Side-chain replacements in a minibinder for an AbiEi antitoxin domain protein

The target is the AbiEi antitoxin C-terminal domain-containing protein from Eubacteriales.

Target sequence: MPELEIIMKKYPNAILTLNSAFYYYGLTDTIPDHYYVATPKSNRKIEDVRVKQIYENSNAFEMGKTTIEYDGVDITIYNEERLLIELIRNKRKFSFDLYKEIISNYRKLIHKMDMTQIMEYAYELPKTNMVMETIRLEIL

Starting binder sequence: MTALERLIVRLGESGGSVEVFMQAFTVLIEVFLENSASGEISEQENRERFKARLDKIQAVLAAQ

This is the structural model for those sequences.
Amino acid sequence: MPELEIIMKKYPNAILTLNSAFYYYGLTDTIPDHYYVATPKSNRKIEDVRVKQIYENSNAFEMGKTTIEYDGVDITIYNEERLLIELIRNKRKFSFDLYKEIISNYRKLIHKMDMTQIMEYAYELPKTNMVMETIRLEIL
Amino acid sequence: MTALERLIVRLGESGGSVEVFMQAFTVLIEVFLENSASGEISEQENRERFKARLDKIQAVLAAQ
């Protein structure tokens, strides 16, 4: 059983996010150092050296949750629209080069993305003004 | 009629042109940020207007 499948089965309520999620969508060539997973703030700490746990407010946790297939494994992951908001909101967690690489790839894709959904996520999630300004200046 | 309202009409007339679509979202963001900076309307009213305008854009696109 591939390690990714083991992680998905072991943590069925977690949603892949950040570095690992960007990699699985092909938004970066940088191989992630951990499986980055979102869980609600109410969840206990995941004691697993392979995992980097990201706590999300319960009202935001489910926004953009979807399932995709990666190398024959069904993975629970945020959609590309939610992940754009997470990229910008969490800018300080990325090296400058990695952040710019992912931004550049979003710029190439933005015309095919669900802009109403992106705007709704920006509206609902923290740092709305900064997120919207970044989208206008760096993506649109 | 505001500039954003004219763009929404053009979006419907264009059959969902990518160019008009991207312009509409750009203006939507600009108006939101201008209202936030000016303080002439409350944050709640600004967010309500944003949502209403976003819903109009979505409705036009869904009709295509």
């Amino acid at each position: 059983m591939p390690e990714l499948e083991i992680i998905m089965k072991k943590y069925p309520n977690a949603i892949l996010t950040l570095n690992s999620a960007f990699y699985y969508y092909g938004l970066t060539d940088t191989i992630p150092d951990h499986y980055y997973v979102a869980t609600p703030k109410s969840n206990r700490k995941i004691e697993d050296v392979r995992v980097k746990q990201i706590y999300e407010n319960s009202n935001a946790f489910e926004m953009g949750k979807t399932t995709i297939e990666y190398d024959g494994v069904d993975i629970t992951i945020y959609n590309e629209e939610r992940l754009l908001i997470e990229l910008i909101r969490n800018k300080r967690k990325f090296s400058f080069d990695l952040y710019k690489e992912i931004i550049s790839n979003y710029r190439k894709l933005i015309h095919k993305m669900d802009m109403t959904q992106i705007m709704e996520y920006a509206y609902e999630l923290p740092k709305t003004n900064m997120v919207m300004e970044t989208i206008r200046l760096e993506i649109l | 009629m505001t500039a954003l309202e004219r763009l929404i009409v053009r979006l419907g007339e264009s059959g969902g042109s990518v160019e008009v679509f991207m312009q509409a979202f750009t203006v939507l963001i600009e108006v939101f940020l201008e209202n936030s900076a000016s303080g002439e309307i409350s944050e709640q009213e600004n967010r309500e207007r944003f949502k209403a305008r976003l819903d109009k854009i979505q409705a036009v696109l869904a009709a295509q």

Every effect described here rests on a model's assessment of a predicted interface, so structures and outcomes alike are computed, not measured.

1. What does F32K do to the starting design, our first reference, where F32 on binder helix 2 rests against target T128 and M132? It brings a large predicted loss. The model can no longer place the binder reliably, probably because a charged lysine is a poor substitute for an aromatic ring beside the nonpolar M132.

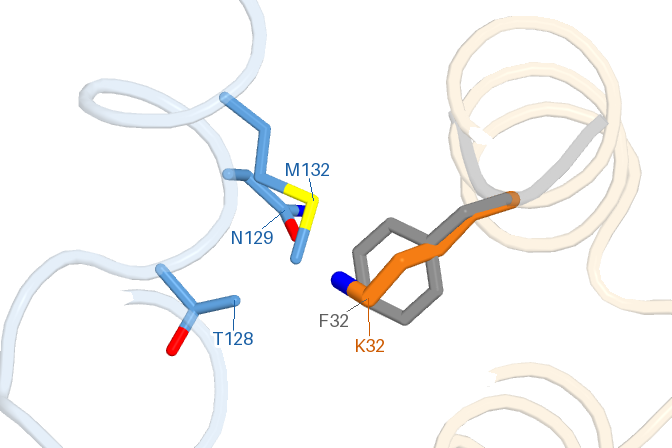
F32K laid onto the reference pose, with the old side chain in gray, the new one in orange and target T128, N129 and M132 in blue. Only one of the repeated predictions is pictured each time, with dashes for its possible hydrogen bonds; a bond that most other predictions lack is treated as absent in the text.

2. On the same helix, binder I29 nestles among target M119, M132 and R136, so how does I29W fare? The replacement is computed to be strongly unfavorable, and I29 stays. No dependable bound arrangement emerges, which suggests that the site has too little room for tryptophan's double ring.

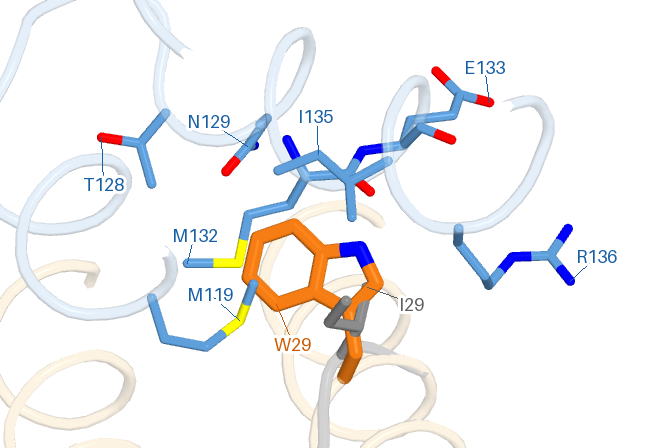
I29W laid onto the reference pose, with target residues including M119, M132 and R136.

3. What follows from F21L, where the binder's helix 2 phenylalanine lies against target M115? The variant outperforms in silico and becomes the reference. L21 touches the same methionine. A smaller, more flexible hydrophobic group may fit more easily, though the contacts alone do not explain the gain.

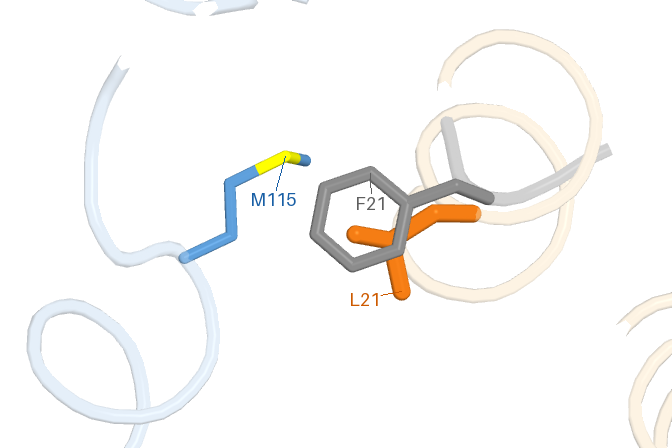
F21L beside target M115.

4. Binder K51, on helix 3, forms a salt bridge with target E120 and leans on Y123; what happens with K51R? The result is a predicted loss, so lysine remains. Arginine lies against E120 and still pairs with its charge, but it leaves Y123. Giving up that aromatic neighbor may be the cost.

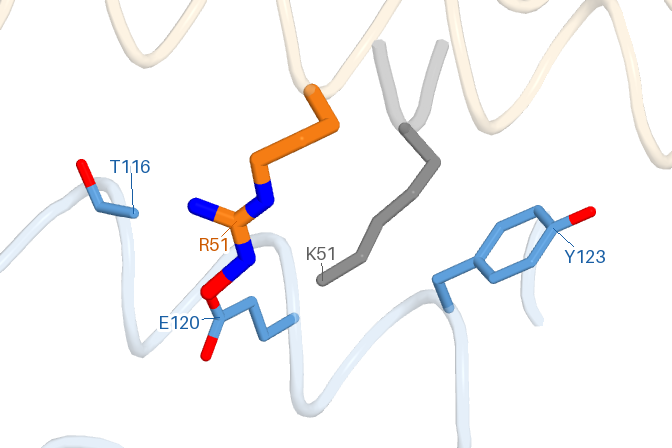
K51R with target T116, E120 and Y123.

5. How does the design respond to I57R, at a helix 3 position that only grazes target T116? It underperforms in silico by a wide margin, and the reference stands. The arginine finds no lasting partner on the target. Interface contacts say little here, but isoleucine may help hold the binder's own helices together, a job that would suit a charged residue poorly.

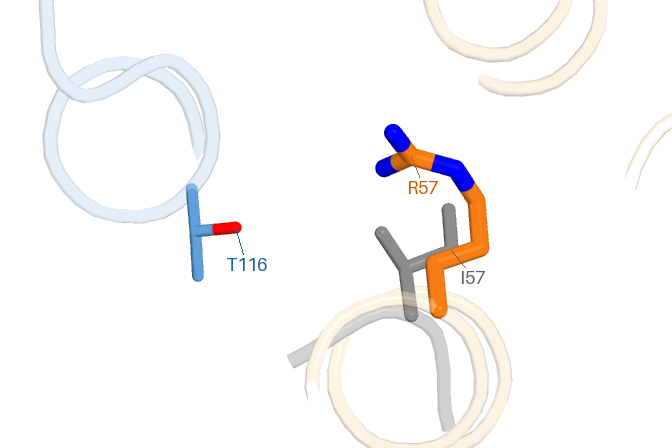
I57R near target T116.

6. Binder V18 on helix 2 meets target H111, so what comes of V18L? The prediction is essentially unchanged, and valine is retained. Leucine meets the same histidine, and its extra carbon appears to add nothing useful.

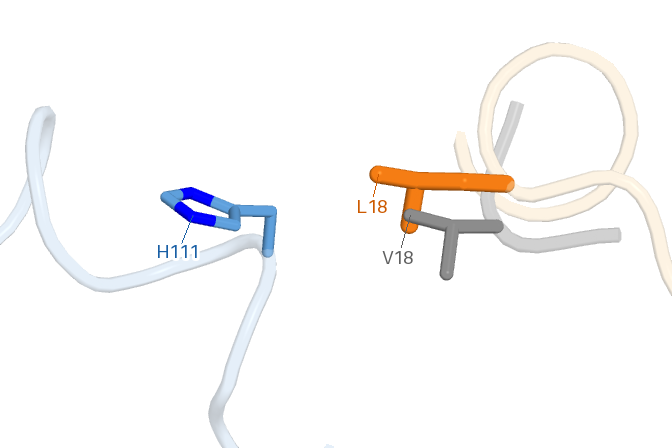
V18L next to target H111.

7. What is the effect of T26M, where the binder's helix 2 threonine just brushes target L140? This round is computed to be neutral, and the replacement is set aside. Methionine does make fuller contact with L140, showing that added contact need not improve a design.

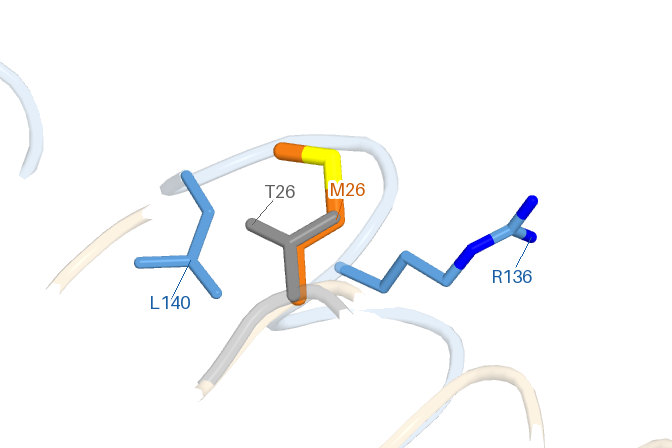
T26M with target R136 and L140.

8. In the reference, binder Q58 on helix 3 makes only glancing contact with target T116 and E120; how does Q58K compare? It is computed to be favorable and is carried forward. Lysine settles against both residues and forms a salt bridge with E120, while binder D55 no longer sits close to that like charge. Better charge matching is the likely reason, although other shifts, including a new hydrogen bond from binder R47 to target T128, may contribute.

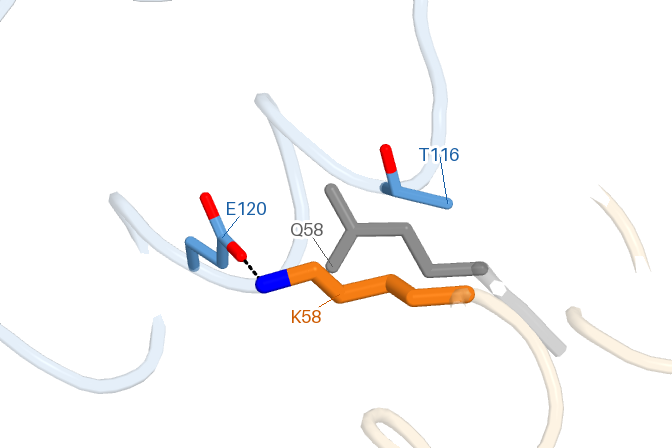
Q58K with target T116 and E120.

9. What about I29V, which shortens the binder side chain lying among target M119, M132 and R136? It performs on a par with the reference in silico and is not adopted. Valine keeps both methionines and lets go of R136. Taken with round 2, this suggests that a compact hydrophobic group against the methionines is enough.

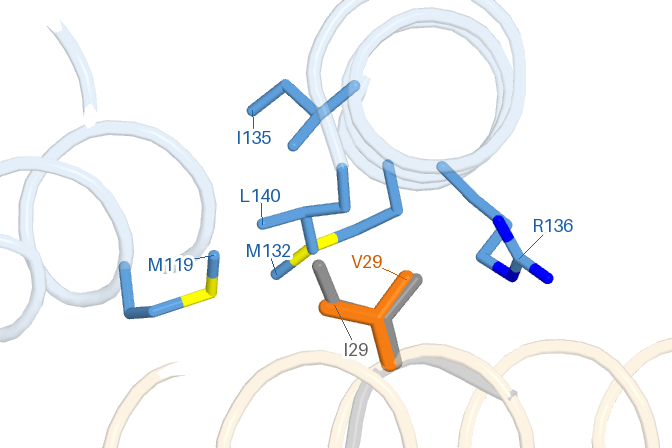
I29V among target M119, M132, I135, R136 and L140.

10. Binder A3, on helix 1, has no regular partner on the target, so what does A3K do? There is no clear predicted gain or loss, and alanine stays. Lysine finds no partner either, consistent with a position outside the interface.

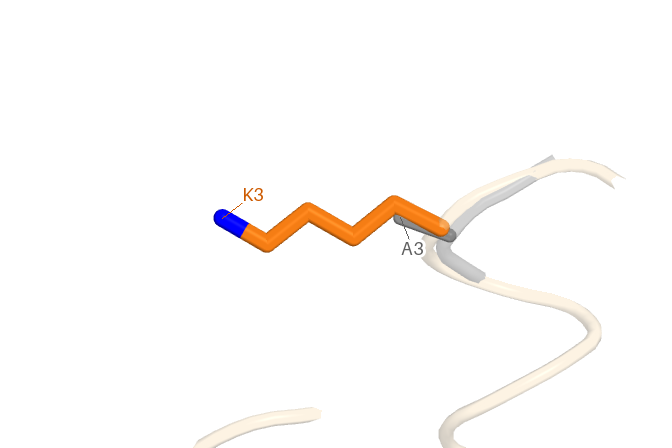
A3K, with no target residue near enough to be drawn.

11. How does L54Q play out, given that this helix 3 leucine sits against target T116, M119 and E120? The variant underperforms in silico and is dropped. Glutamine stays on T116 and hydrogen-bonds to its backbone, but loses the other two contacts. The new bond probably cannot repay the lost hydrophobic contact and the cost of taking an amide out of water.

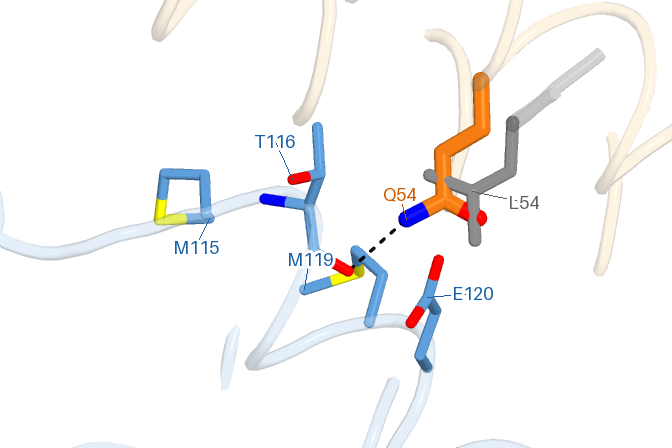
L54Q with target M115, T116, M119 and E120.

12. On helix 2, binder E30 lies along target R136 and forms a salt bridge with it; where does E30V leave the design? It comes out about level in silico, so the reference keeps glutamate. Valine still touches R136 but cannot pair with its charge. The salt bridge seems to contribute little, as is common when water competes for both partners.

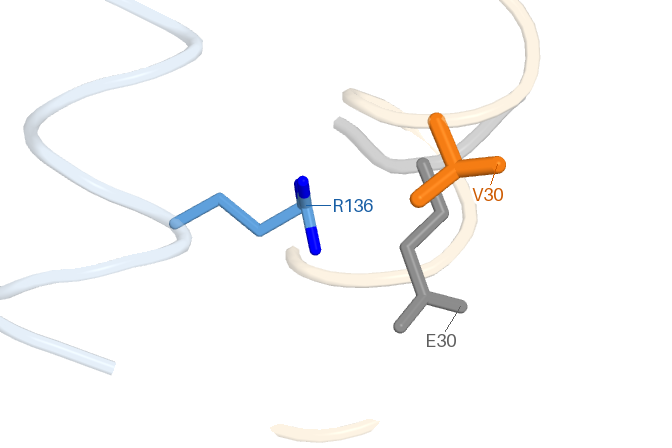
E30V beside target R136.

13. What results from K58Y, replacing the binder lysine that touches target T116 and pairs with E120? The replacement is computed to be unfavorable, and K58 remains. Tyrosine holds only the T116 contact, and a salt bridge gained between binder K51 and target E120 does not make up the difference. Since lysine does better than both glutamine and tyrosine, its positive charge is the likely advantage.

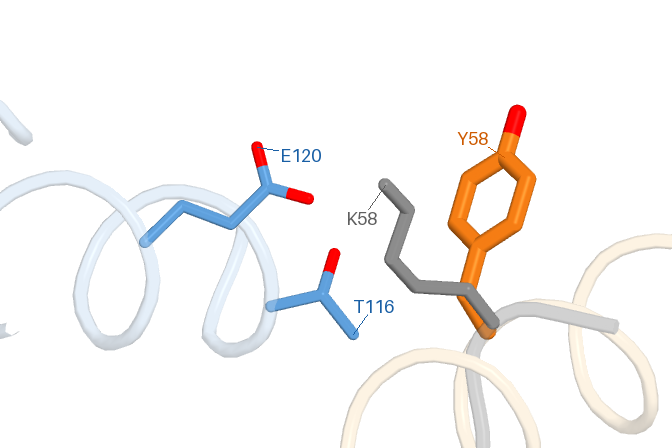
K58Y with target T116 and E120.

14. Binder F25 on helix 2 spans target M115, T116 and M119, so how does F25L turn out? It yields a predicted gain and gives the new reference. Leucine keeps both methionines and releases T116, while binder L21 and M22 pick up contact with target M115. Some contacts elsewhere are lost, but removing the ring may let this stretch of helix settle more comfortably.

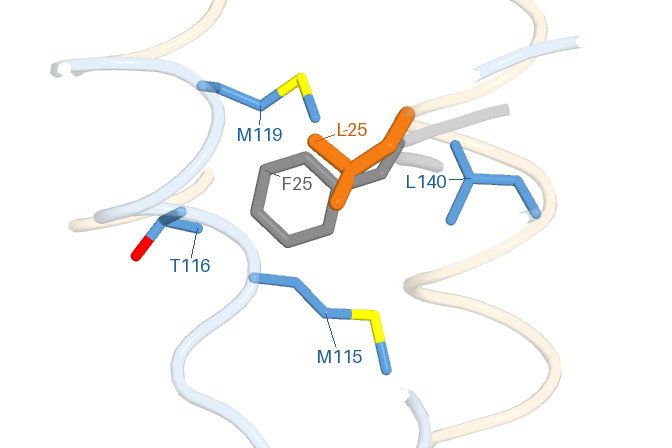
F25L among target M115, T116, M119 and L140.

15. What does K51M change, where the binder's lysine pairs with target E120 and rests on Y123? The computed outcome is much the same, and lysine is kept. Methionine gives up the salt bridge but holds Y123, the reverse of arginine in round 4. Together, the two rounds suggest that the tyrosine contact matters more here than the charge.

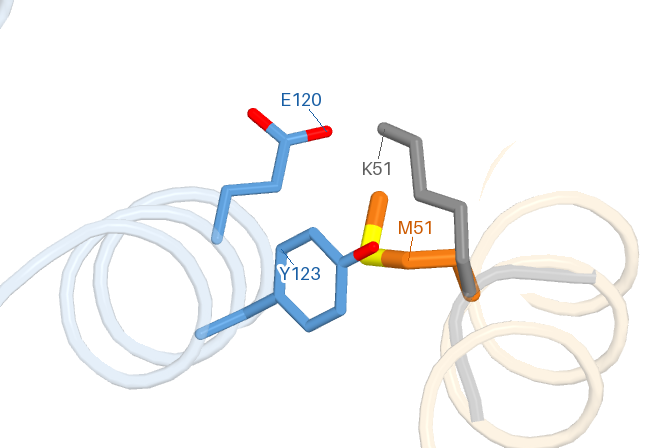
K51M with target E120 and Y123.

16. Binder R47 on helix 3 lies against target Y123 and hydrogen-bonds to its backbone and to T128; what happens with R47L? The replacement is computed to be neutral and is not taken up. Leucine loses both hydrogen bonds but still touches Y123, and binder F50 regains contact with target M119. Nonpolar contact may be sufficient at this position.

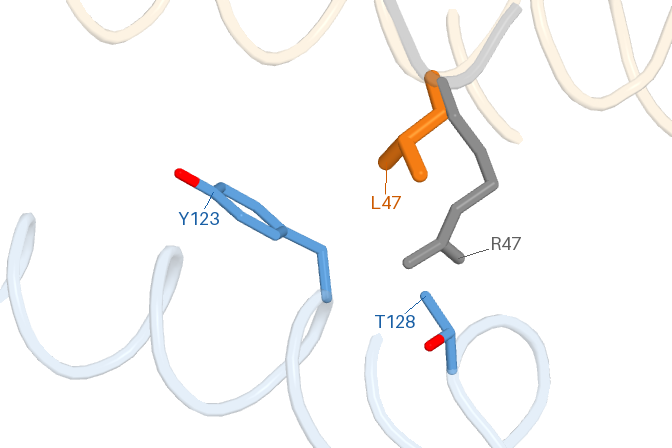
R47L with target Y123 and T128.

The best design overall carries F21L, F25L and Q58K. It shows a large predicted gain over the start, and its interface is modelled with confidence.

Final binder sequence: MTALERLIVRLGESGGSVEVLMQALTVLIEVFLENSASGEISEQENRERFKARLDKIKAVLAAQ

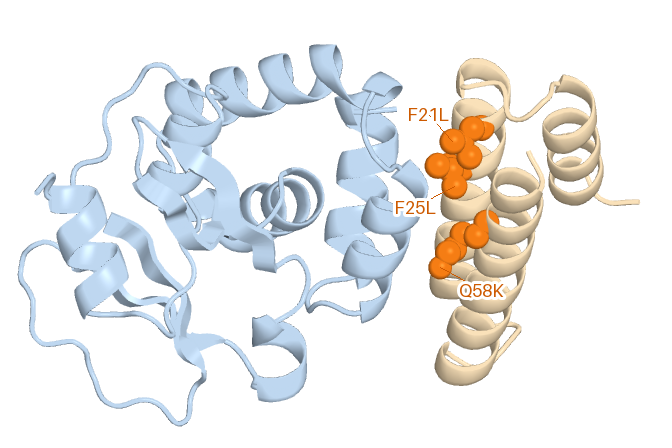
The whole final complex, with the target in pale blue, the binder in pale orange and the F21L, F25L and Q58K side chains as orange spheres.

For this target, the predictions favor a binder whose helices 2 and 3 present a hydrophobic face to target M115, M119 and M132. On the binder, that means leucine in preference to phenylalanine at 21 and 25, a compact isoleucine or valine at 29, and keeping F32 and L54. They also favor lysine at 58, within reach of target E120, and a side chain at 51, such as lysine or methionine, that stays against target Y123.

The polar bonds made by binder E30, R47 and K51 appear individually dispensable, and binder positions 3, 18 and 26 tolerate the replacements tried. The predictions argue most strongly against tryptophan's bulk at 29 and a positive charge in place of F32 or I57, even though I57 hardly reaches the target. They also disfavor arginine at 51, glutamine at 54 and trading the lysine at 58 for tyrosine.